Mutational analysis of a nanobody designed against a PepSY-like protein

The target is a beta-lactamase-inhibitor-like, PepSY-like protein from Flavobacteriaceae.

Target sequence: MTSEAIHTEIIDRKTVDDIEIIQENPDNYPKGKSNIYAKNSEGKIVWYAELPLTGDIYPNPIQWNKSLNAKAKNWDEFYVDNQDTFTVSSWHSYTVSISYETGKIIQSEFTK

Starting nanobody, numbered sequentially along the chain: EVQLVESGGGLVQAGGSLRLSCVASGITIKGDSLAWYRQPPGNERDWVATISDDETYYADSVKGRFTVSRDNAKNTLYLQMNSLEPEDTATYYCWDSYGGIWGQGTLVTVSS

Folding the sequences together gives this model.
């Protein structure tokens, strides 16, 4: 069964272990709330993805199973495979790697 | 080396149809989350449609009129656009989750 949207249309989703990660359309999304969240198998929200700044939002599509490479020297090395995280860019131009387990940012880079 | 190239845009009258293509090179799109976004003249880029794990998601404004699909053998993402309206006028971009990259866009102009 697919999870129902909370506020706006679902853009993408992925199940990791027993949780479902959902991204909703940022257009008309409630201000101050994160548009990426996780639900457990009972349909209860277990976290909202941390925003890099107050009032930010995630309009860009998610790179599943990727994290930022802190040692990158060029674009070809900017992302690395990571089964524990996804990577996404915010409205204010932060690209962040977020833990599936906690919804917390584990790495952040300003990327205009 | 890694590129997404959109094509199929053009001028069309309202009520008409177009099919956009996005050909990937330097990466394989099989298994990736793929999306179409569009940027209307003078406006922000908006999400249009996503295909992920053979599930499809559509923005409310295009639901029932647009169909996203892919052909893994041709490494190509498609967007079939029917019942076009002037509000659909935009540059259309494809996006691939694994590469984290955008194409250069193809212009669609819908005249009344």
């Amino acid at each position: 069964m697919t999870s129902e949207a909370i506020h706006t249309e679902i853009i993408d989703r992925k199940t990791v272990d027993d949780i479902e990660i959902i991204q909703e359309n940022p257009d008309n999304y409630p201000k101050g709330k994160s548009n990426i969240y996780a639900k457990n198998s009972e349909g209860k929200i277990v976290w909202y993805a941390e925003l890099p700044l107050t009032g930010d939002i995630y309009p860009n599509p998610i790179q599943w199973n990727k994290s930022l490479n802190a040692k990158a020297k060029n674009w070809d090395e900017f992302y690395v495979d990571n089964q524990d995280t996804f990577t996404v860019s915010s409205w204010h131009s932060y690209t962040v790697s977020i833990s599936y387990e906690t919804g917390k940012i584990i790495q952040s880079e300003f990327t205009k | 080396e890694v590129q997404l190239v959109e094509s199929g845009g053009g001028l069309v009258q309202a009520g008409g149809s177009l099919r956009l293509s996005c050909v990937a090179s330097g990466i394989t799109i099989k298994g990736d989350s793929l999306a179409w976004y569009r940027q209307p003249p003078g406006n922000e880029r908006d999400w249009v449609a996503t295909i992920s794990d053979d599930e499809t998601y559509y923005a409310d404004s295009v639901k029932g009129r647009f169909t996203v699909s892919r052909d893994n053998a041709k490494n190509t993402l498609y967007l079939q656009m029917n019942s076009l309206e002037p509000e659909d006028t935009a540059t259309y971009y494809c996006w691939d989750s694994y590469g984290g990259i955008w194409g250069q866009g193809t212009l669609v102009t819908v005249s009344s």

The structures and binding effects described here all come from prediction, and none has been measured.

Variant 1. Aspartate 53 in CDR2 of the nanobody, which has no stable contact with the target, is mutated to glutamate. The change is computed to be strongly unfavorable, and the starting design remains the parent sequence. No reliable binding mode emerges, and the contacts do not explain why an extra methylene costs so much here.

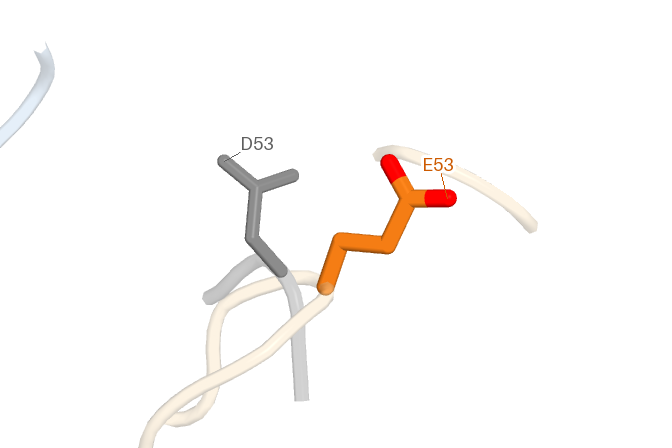
Aspartate 53 to glutamate, overlaid on the parent pose with the old side chain gray and the new one orange; target residues, otherwise blue, are too distant to be drawn. These views use one predicted model apiece and draw its polar contacts as dashes; the discussion ignores those that don't recur across predictions.

Variant 2. The mutation is tyrosine 98 to arginine in CDR3, where the ring rests against target Lys66. It is computed to be highly unfavorable and is not kept. The nanobody can no longer be placed with confidence, possibly because an aromatic contact has given way to a positive charge beside a lysine.

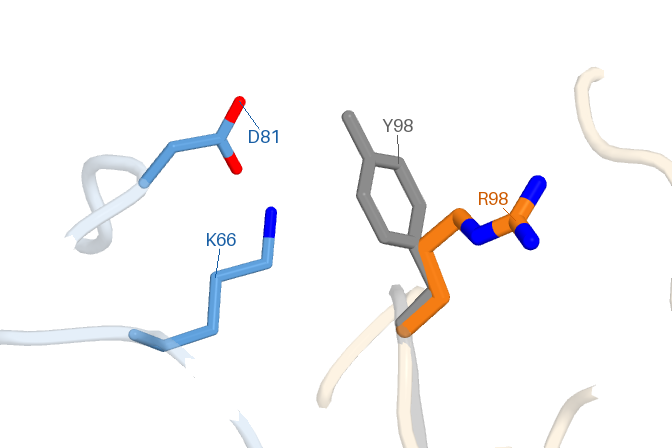
Tyrosine 98 to arginine, with target Lys66 and Asp81.

Variant 3. Threonine 50 in CDR2, which hydrogen-bonds to the backbone of target Ile11 and lies against target Asp12, is mutated to serine. The computed effect is strongly unfavorable, so the parent sequence stands. No dependable complex is predicted. Serine retains the hydroxyl, which suggests that this particular parent relies on the threonine methyl for packing or local shape.

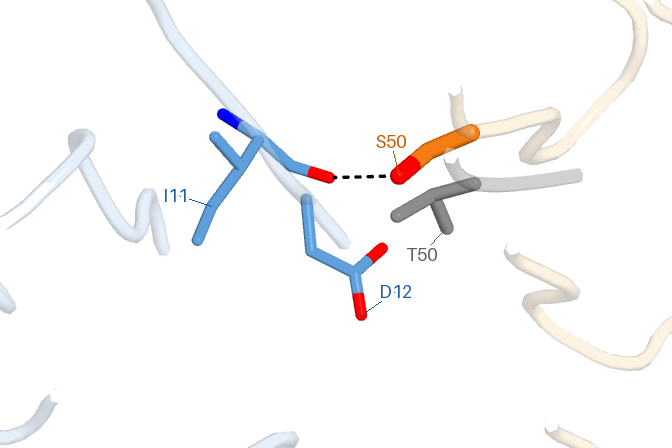
Threonine 50 to serine, with target Ile11 and Asp12.

Variant 4. Glycine 99 in CDR3, in marginal contact with target Gln63, is mutated to tyrosine. This is computed to be unfavorable and is set aside. The tyrosine likewise only grazes Gln63. Nanobody Ser97 gains a main-chain hydrogen bond with target Trp64, but in CDR2, Thr50 loses its packing against target Asp12, as does Tyr57 against target Ile11 and Asp12. The ring may shift the nanobody while adding little contact of its own.

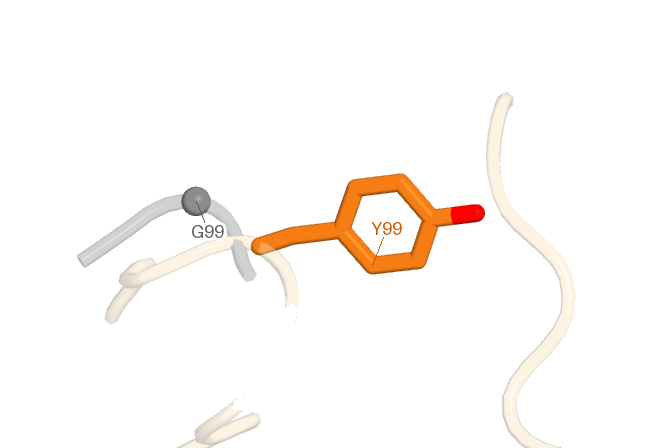
Glycine 99 to tyrosine, with no target residue near enough to be shown.

Variant 5. Two mutations are combined: aspartate 53 to glutamate and tryptophan 95 to tyrosine. Asp53 has no steady partner, whereas Trp95 in CDR3 lies across target Pro61, Ile62 and Gln63. The pair is computed to be favorable, and this variant becomes the parent sequence. Glu53 forms a salt bridge with target Arg13 and a hydrogen bond to the backbone of target Thr15. Tyr95 stays against Pro61 and hydrogen-bonds to the Ile62 backbone. Elsewhere, nanobody Trp47 and Thr50 gain packing against target Ile10 and Ile11, respectively, and nanobody Ser97 bonds to target Asp12, while the CDR2 packing lost in variant 4 is lost here too. Since Glu53 alone is predicted to be unfavorable, Tyr95 may permit a fit in which the longer acid reaches Arg13. Tyr95 is not tested without Glu53.

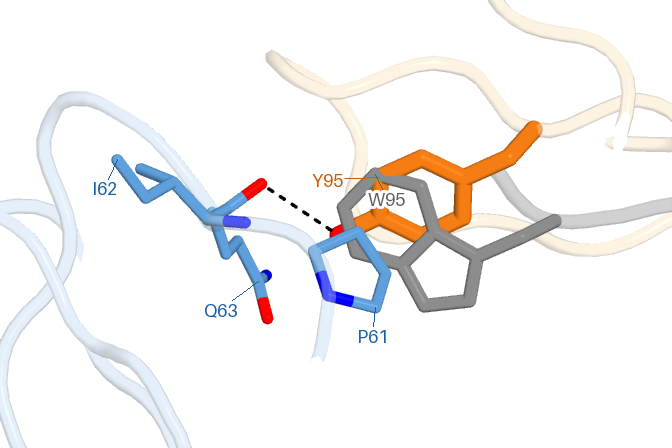
Tryptophan 95 to tyrosine, with target Pro61, Ile62 and Gln63.

Variant 6. Glutamate 53, now paired with Arg13 and the Thr15 backbone of the target, is mutated to threonine. The result is computed to be strongly unfavorable, and Glu53 is retained. The prediction settles on no clear arrangement, probably because a short, neutral side chain cannot replace the salt bridge.

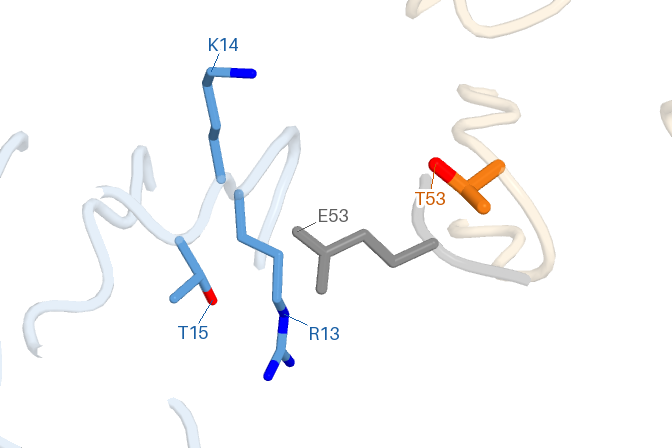
Glutamate 53 to threonine, with target Arg13, Lys14 and Thr15.

Variant 7. CDR2 receives threonine 50 to aspartate and tyrosine 58 to phenylalanine. Thr50 touches target Ile11 and bonds to its backbone, while Tyr58 only brushes target Glu9. Together the mutations are computed to be very unfavorable, and both are dropped. No credible complex results. A carboxylate near target Asp12 could be repelled, although the two effects cannot be separated.

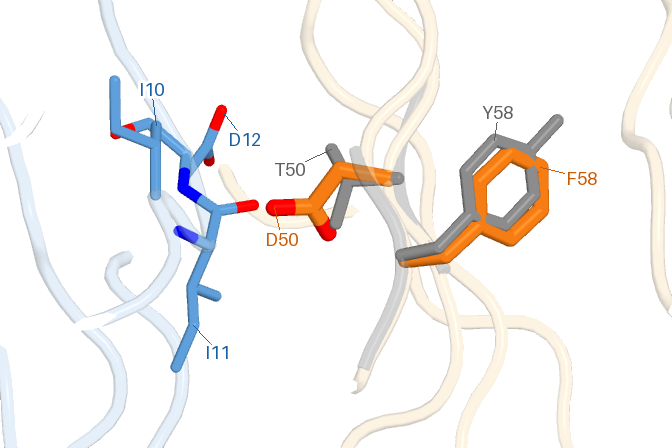
Threonine 50 to aspartate and tyrosine 58 to phenylalanine, overlaid on the parent pose with target Ile10, Ile11 and Asp12.

Variant 8. Serine 97 in CDR3 is mutated to phenylalanine. The serine hydrogen-bonds to target Asp12 and pairs, backbone to backbone, with target Trp64. A strongly unfavorable effect is computed, leaving the parent sequence unchanged. The binding mode becomes uncertain. Phenylalanine has no hydroxyl to offer Asp12 and is probably too large for a place where the main chains meet.

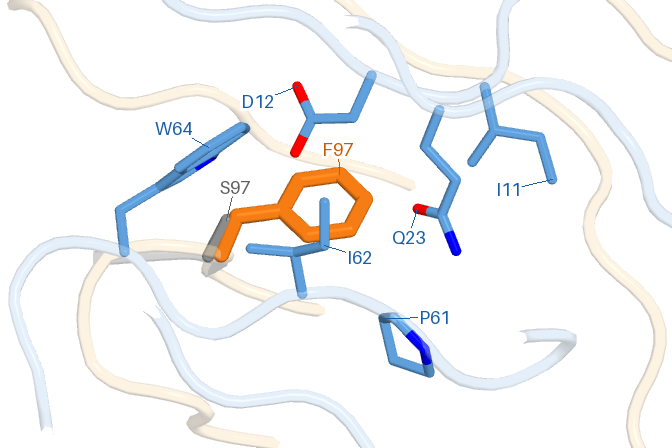
Serine 97 to phenylalanine, overlaid on the parent pose among target residues including Asp12, Ile62 and Trp64.

Variant 9. Threonine 50, which contacts target Ile11 through packing and a backbone hydrogen bond, is mutated to isoleucine. This variant is computed to be far less favorable than the parent sequence and is discarded. It has no well-defined position on the target. Isoleucine keeps the branched shape, so the missing hydroxyl or the added bulk is the likely cause.

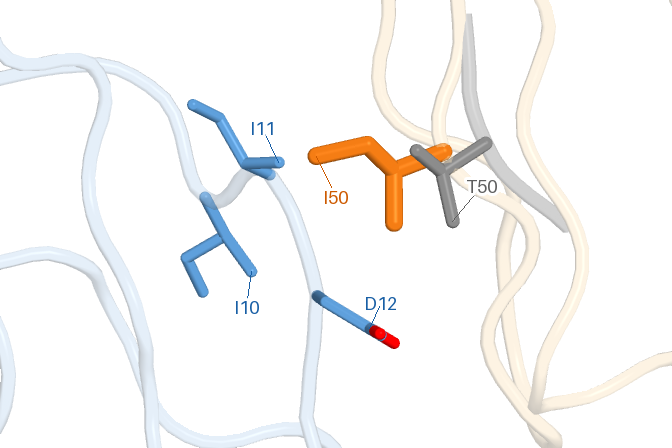
Threonine 50 to isoleucine, overlaid on the parent pose with target Ile10, Ile11 and Asp12.

Variant 10. The mutation is glycine 99 to serine, at a position that only skims target Gln63. It is computed to be favorable and enters the parent sequence. The Ser99 backbone hydrogen-bonds to Gln63, while nanobody Thr50 loses its packing against target Ile11 and nanobody Ser97 its bond to target Asp12. Because the new bond uses the main chain, serine may act by steadying the loop without the bulk of tyrosine.

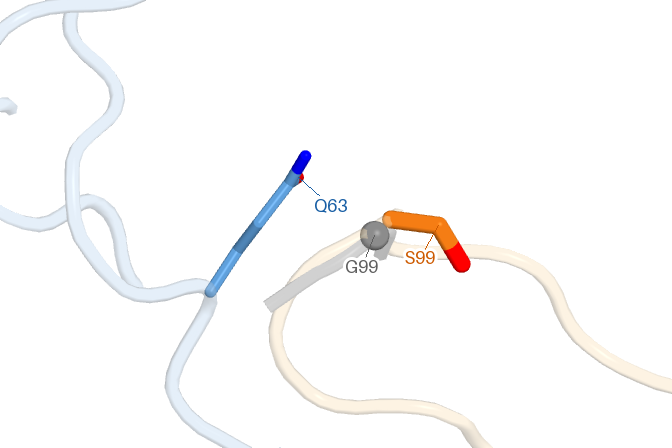
Glycine 99 to serine, with target Gln63.

Variant 11. Tyrosine 98 is mutated to alanine. In the current parent it hydrogen-bonds to target Lys14, leans on target Trp64 and bonds through its own backbone to target Lys66. The truncation is computed to be strongly unfavorable and is not adopted. Ala98 scarcely reaches Trp64 and Lys66, and the Lys14 bond is gone, suggesting that the large side chain anchors this part of CDR3.

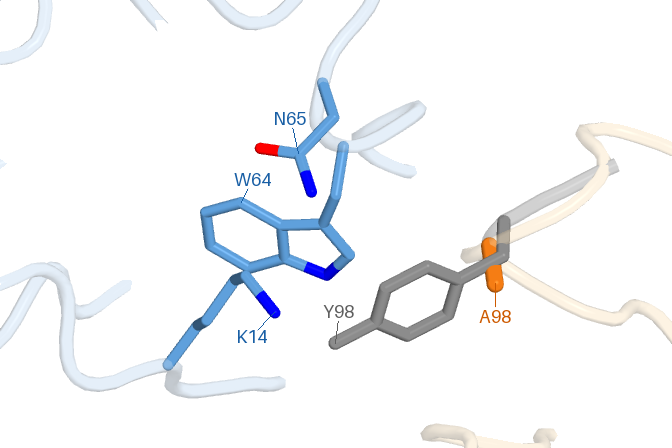
Tyrosine 98 to alanine, with target Lys14, Trp64 and Asn65.

Variant 12. Tyrosine 98, with the same contacts to target Lys14, Trp64 and Lys66, is mutated to phenylalanine. The computed effect is unfavorable, though less so than for alanine, and tyrosine stays. Phe98 preserves the Trp64 packing and the backbone bond to Lys66 but loses the bond to Lys14. Both ring and hydroxyl therefore appear to contribute.

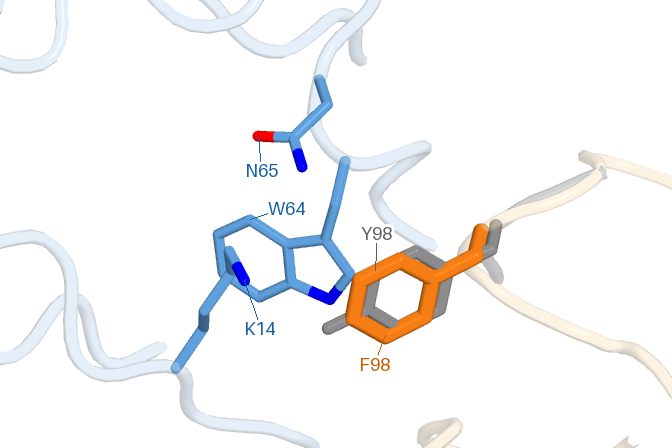
Tyrosine 98 to phenylalanine, with target Lys14, Trp64 and Asn65.

Variant 13. Tyrosine 95 to leucine is combined with tyrosine 98 to asparagine. Tyr95 engages Pro61 and the Ile62 backbone of the target, and Tyr98 engages target Lys14, Trp64 and Lys66. The combination is computed to be highly unfavorable and is not carried forward. No reliable placement is found. Removing both phenolic rings plausibly sacrifices packing and hydrogen bonds, but the share of each mutation is unknown.

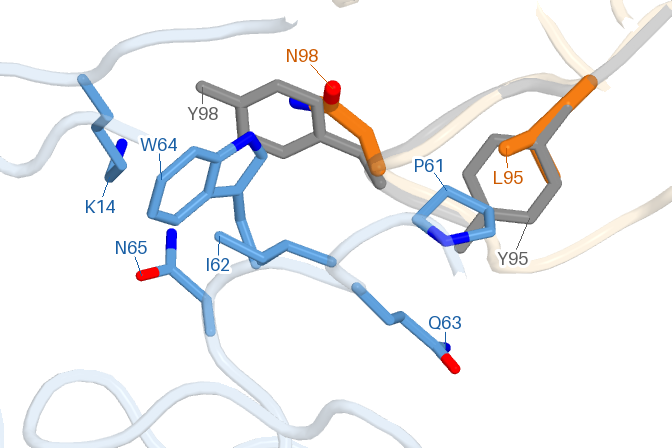
Tyrosine 95 to leucine and tyrosine 98 to asparagine, overlaid on the parent pose with target Lys14 and Pro61 through Asn65.

Variant 14. Threonine 50, whose remaining contact is its hydrogen bond to the target Ile11 backbone, is mutated to methionine. The outcome is computed to be strongly unfavorable, and the parent sequence is kept. The model yields no trustworthy complex. As with isoleucine, a larger side chain lacking a hydroxyl seems poorly suited to lie against the target main chain.

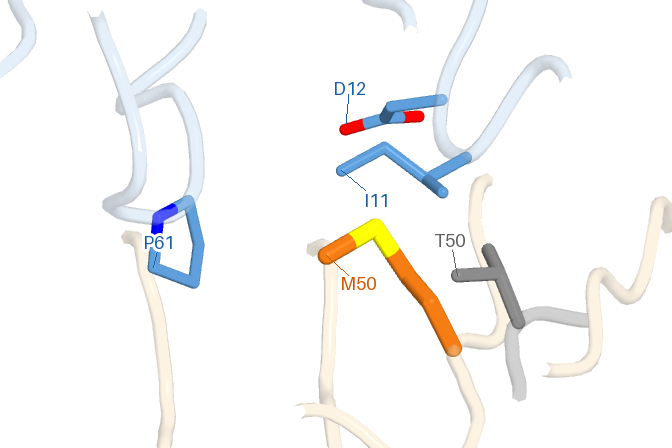
Threonine 50 to methionine, with target Ile11, Asp12 and Pro61.

Variant 15. The mutations are serine 33 to tyrosine in CDR1 and serine 97 to methionine in CDR3. Ser33 hydrogen-bonds to target Asp12, and Ser97 shares a main-chain bond with target Trp64. This pair is computed to be very unfavorable, and both serines remain. The nanobody's orientation is left unresolved. Crowding around Asp12 is a plausible cause, with either or both mutations responsible.

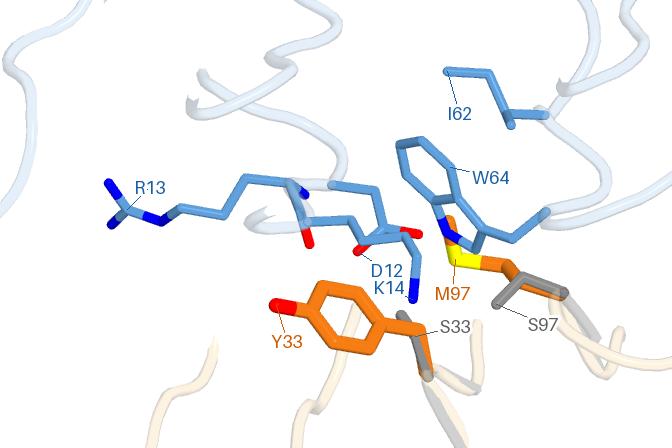
Serine 33 to tyrosine and serine 97 to methionine, overlaid on the parent pose near target residues including Asp12, Lys14 and Trp64.

Variant 16. Threonine 50, bonded to the target Ile11 backbone, is mutated to serine, this time in a parent carrying Glu53, Tyr95 and Ser99. The mutation is computed to be favorable and is kept. Ser50 preserves the Ile11 bond. Nanobody Ser52 gains hydrogen bonds to Asp12 and the Arg13 backbone of the target, and Glu53 settles against Arg13, although Ser99 loses its bond to target Gln63. Unlike in variant 3, the threonine being replaced no longer packs against the target, so removing its methyl may simply let CDR2 sit closer.

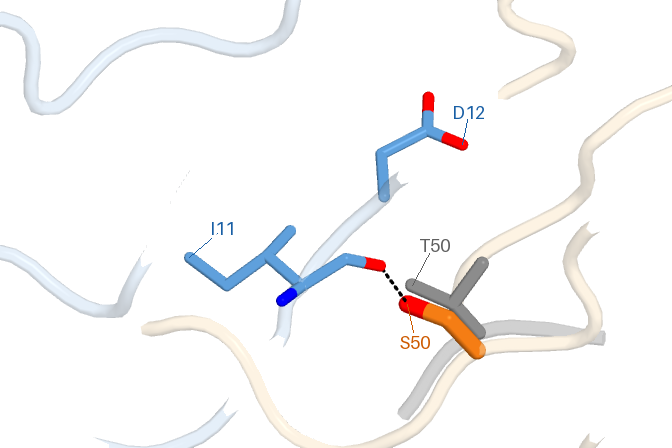
Threonine 50 to serine, shown beside target Ile11 and Asp12.

Variant 16 is the best design overall and is computed to be far more favorable than the start. It carries threonine 50 to serine, aspartate 53 to glutamate, tryptophan 95 to tyrosine and glycine 99 to serine.

Final sequence: EVQLVESGGGLVQAGGSLRLSCVASGITIKGDSLAWYRQPPGNERDWVASISEDETYYADSVKGRFTVSRDNAKNTLYLQMNSLEPEDTATYYCYDSYSGIWGQGTLVTVSS

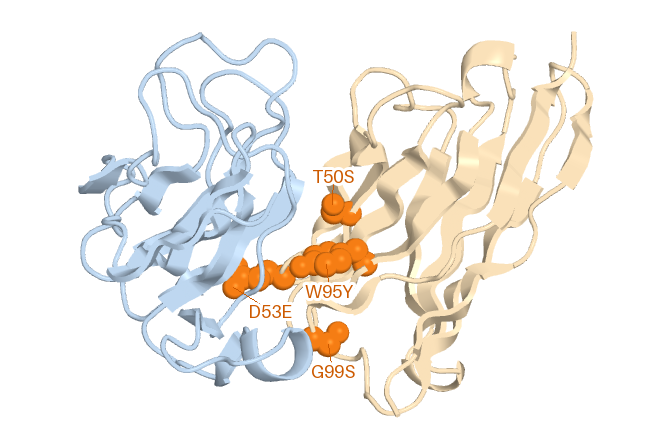
The final complex, with the target pale blue, the nanobody pale orange and the side chains that differ from the start as orange spheres.

The predictions favor a binder that grips two target segments, Glu9 to Thr15 and Pro61 to Lys66. Along the first, small hydroxyl residues at nanobody positions 33, 50, 52 and 97 bond to target Asp12 or the neighboring backbone, with the bond from Ser97 present again in the final model. Glutamate at 53, in the company of Tyr95, supplies the reach and charge for target Arg13. Nanobody Trp47 and Tyr57, neither of them varied, add aromatic packing around target Ile10.

Along the second segment, the predictions favor tyrosines at nanobody positions 95 and 98. Their rings cover target Pro61 and Trp64, and they hydrogen-bond to the target's Ile62 backbone and Lys14, respectively. Framework Tyr37 and Trp102 also rest on Pro61, and serine is preferred to glycine at nanobody position 99.

The changes to avoid are larger hydrophobic residues at nanobody position 50, bulk at 97 or 99, a short neutral residue at 53, and loss of the ring or hydroxyl at 98. Aspartate at 50, tyrosine at 33 and leucine at 95 are suspect but appear only in paired mutations. These preferences depend on context: Ser50 and Glu53 are each computed to be strongly unfavorable alone in the starting design, yet both belong to the design predicted to bind best.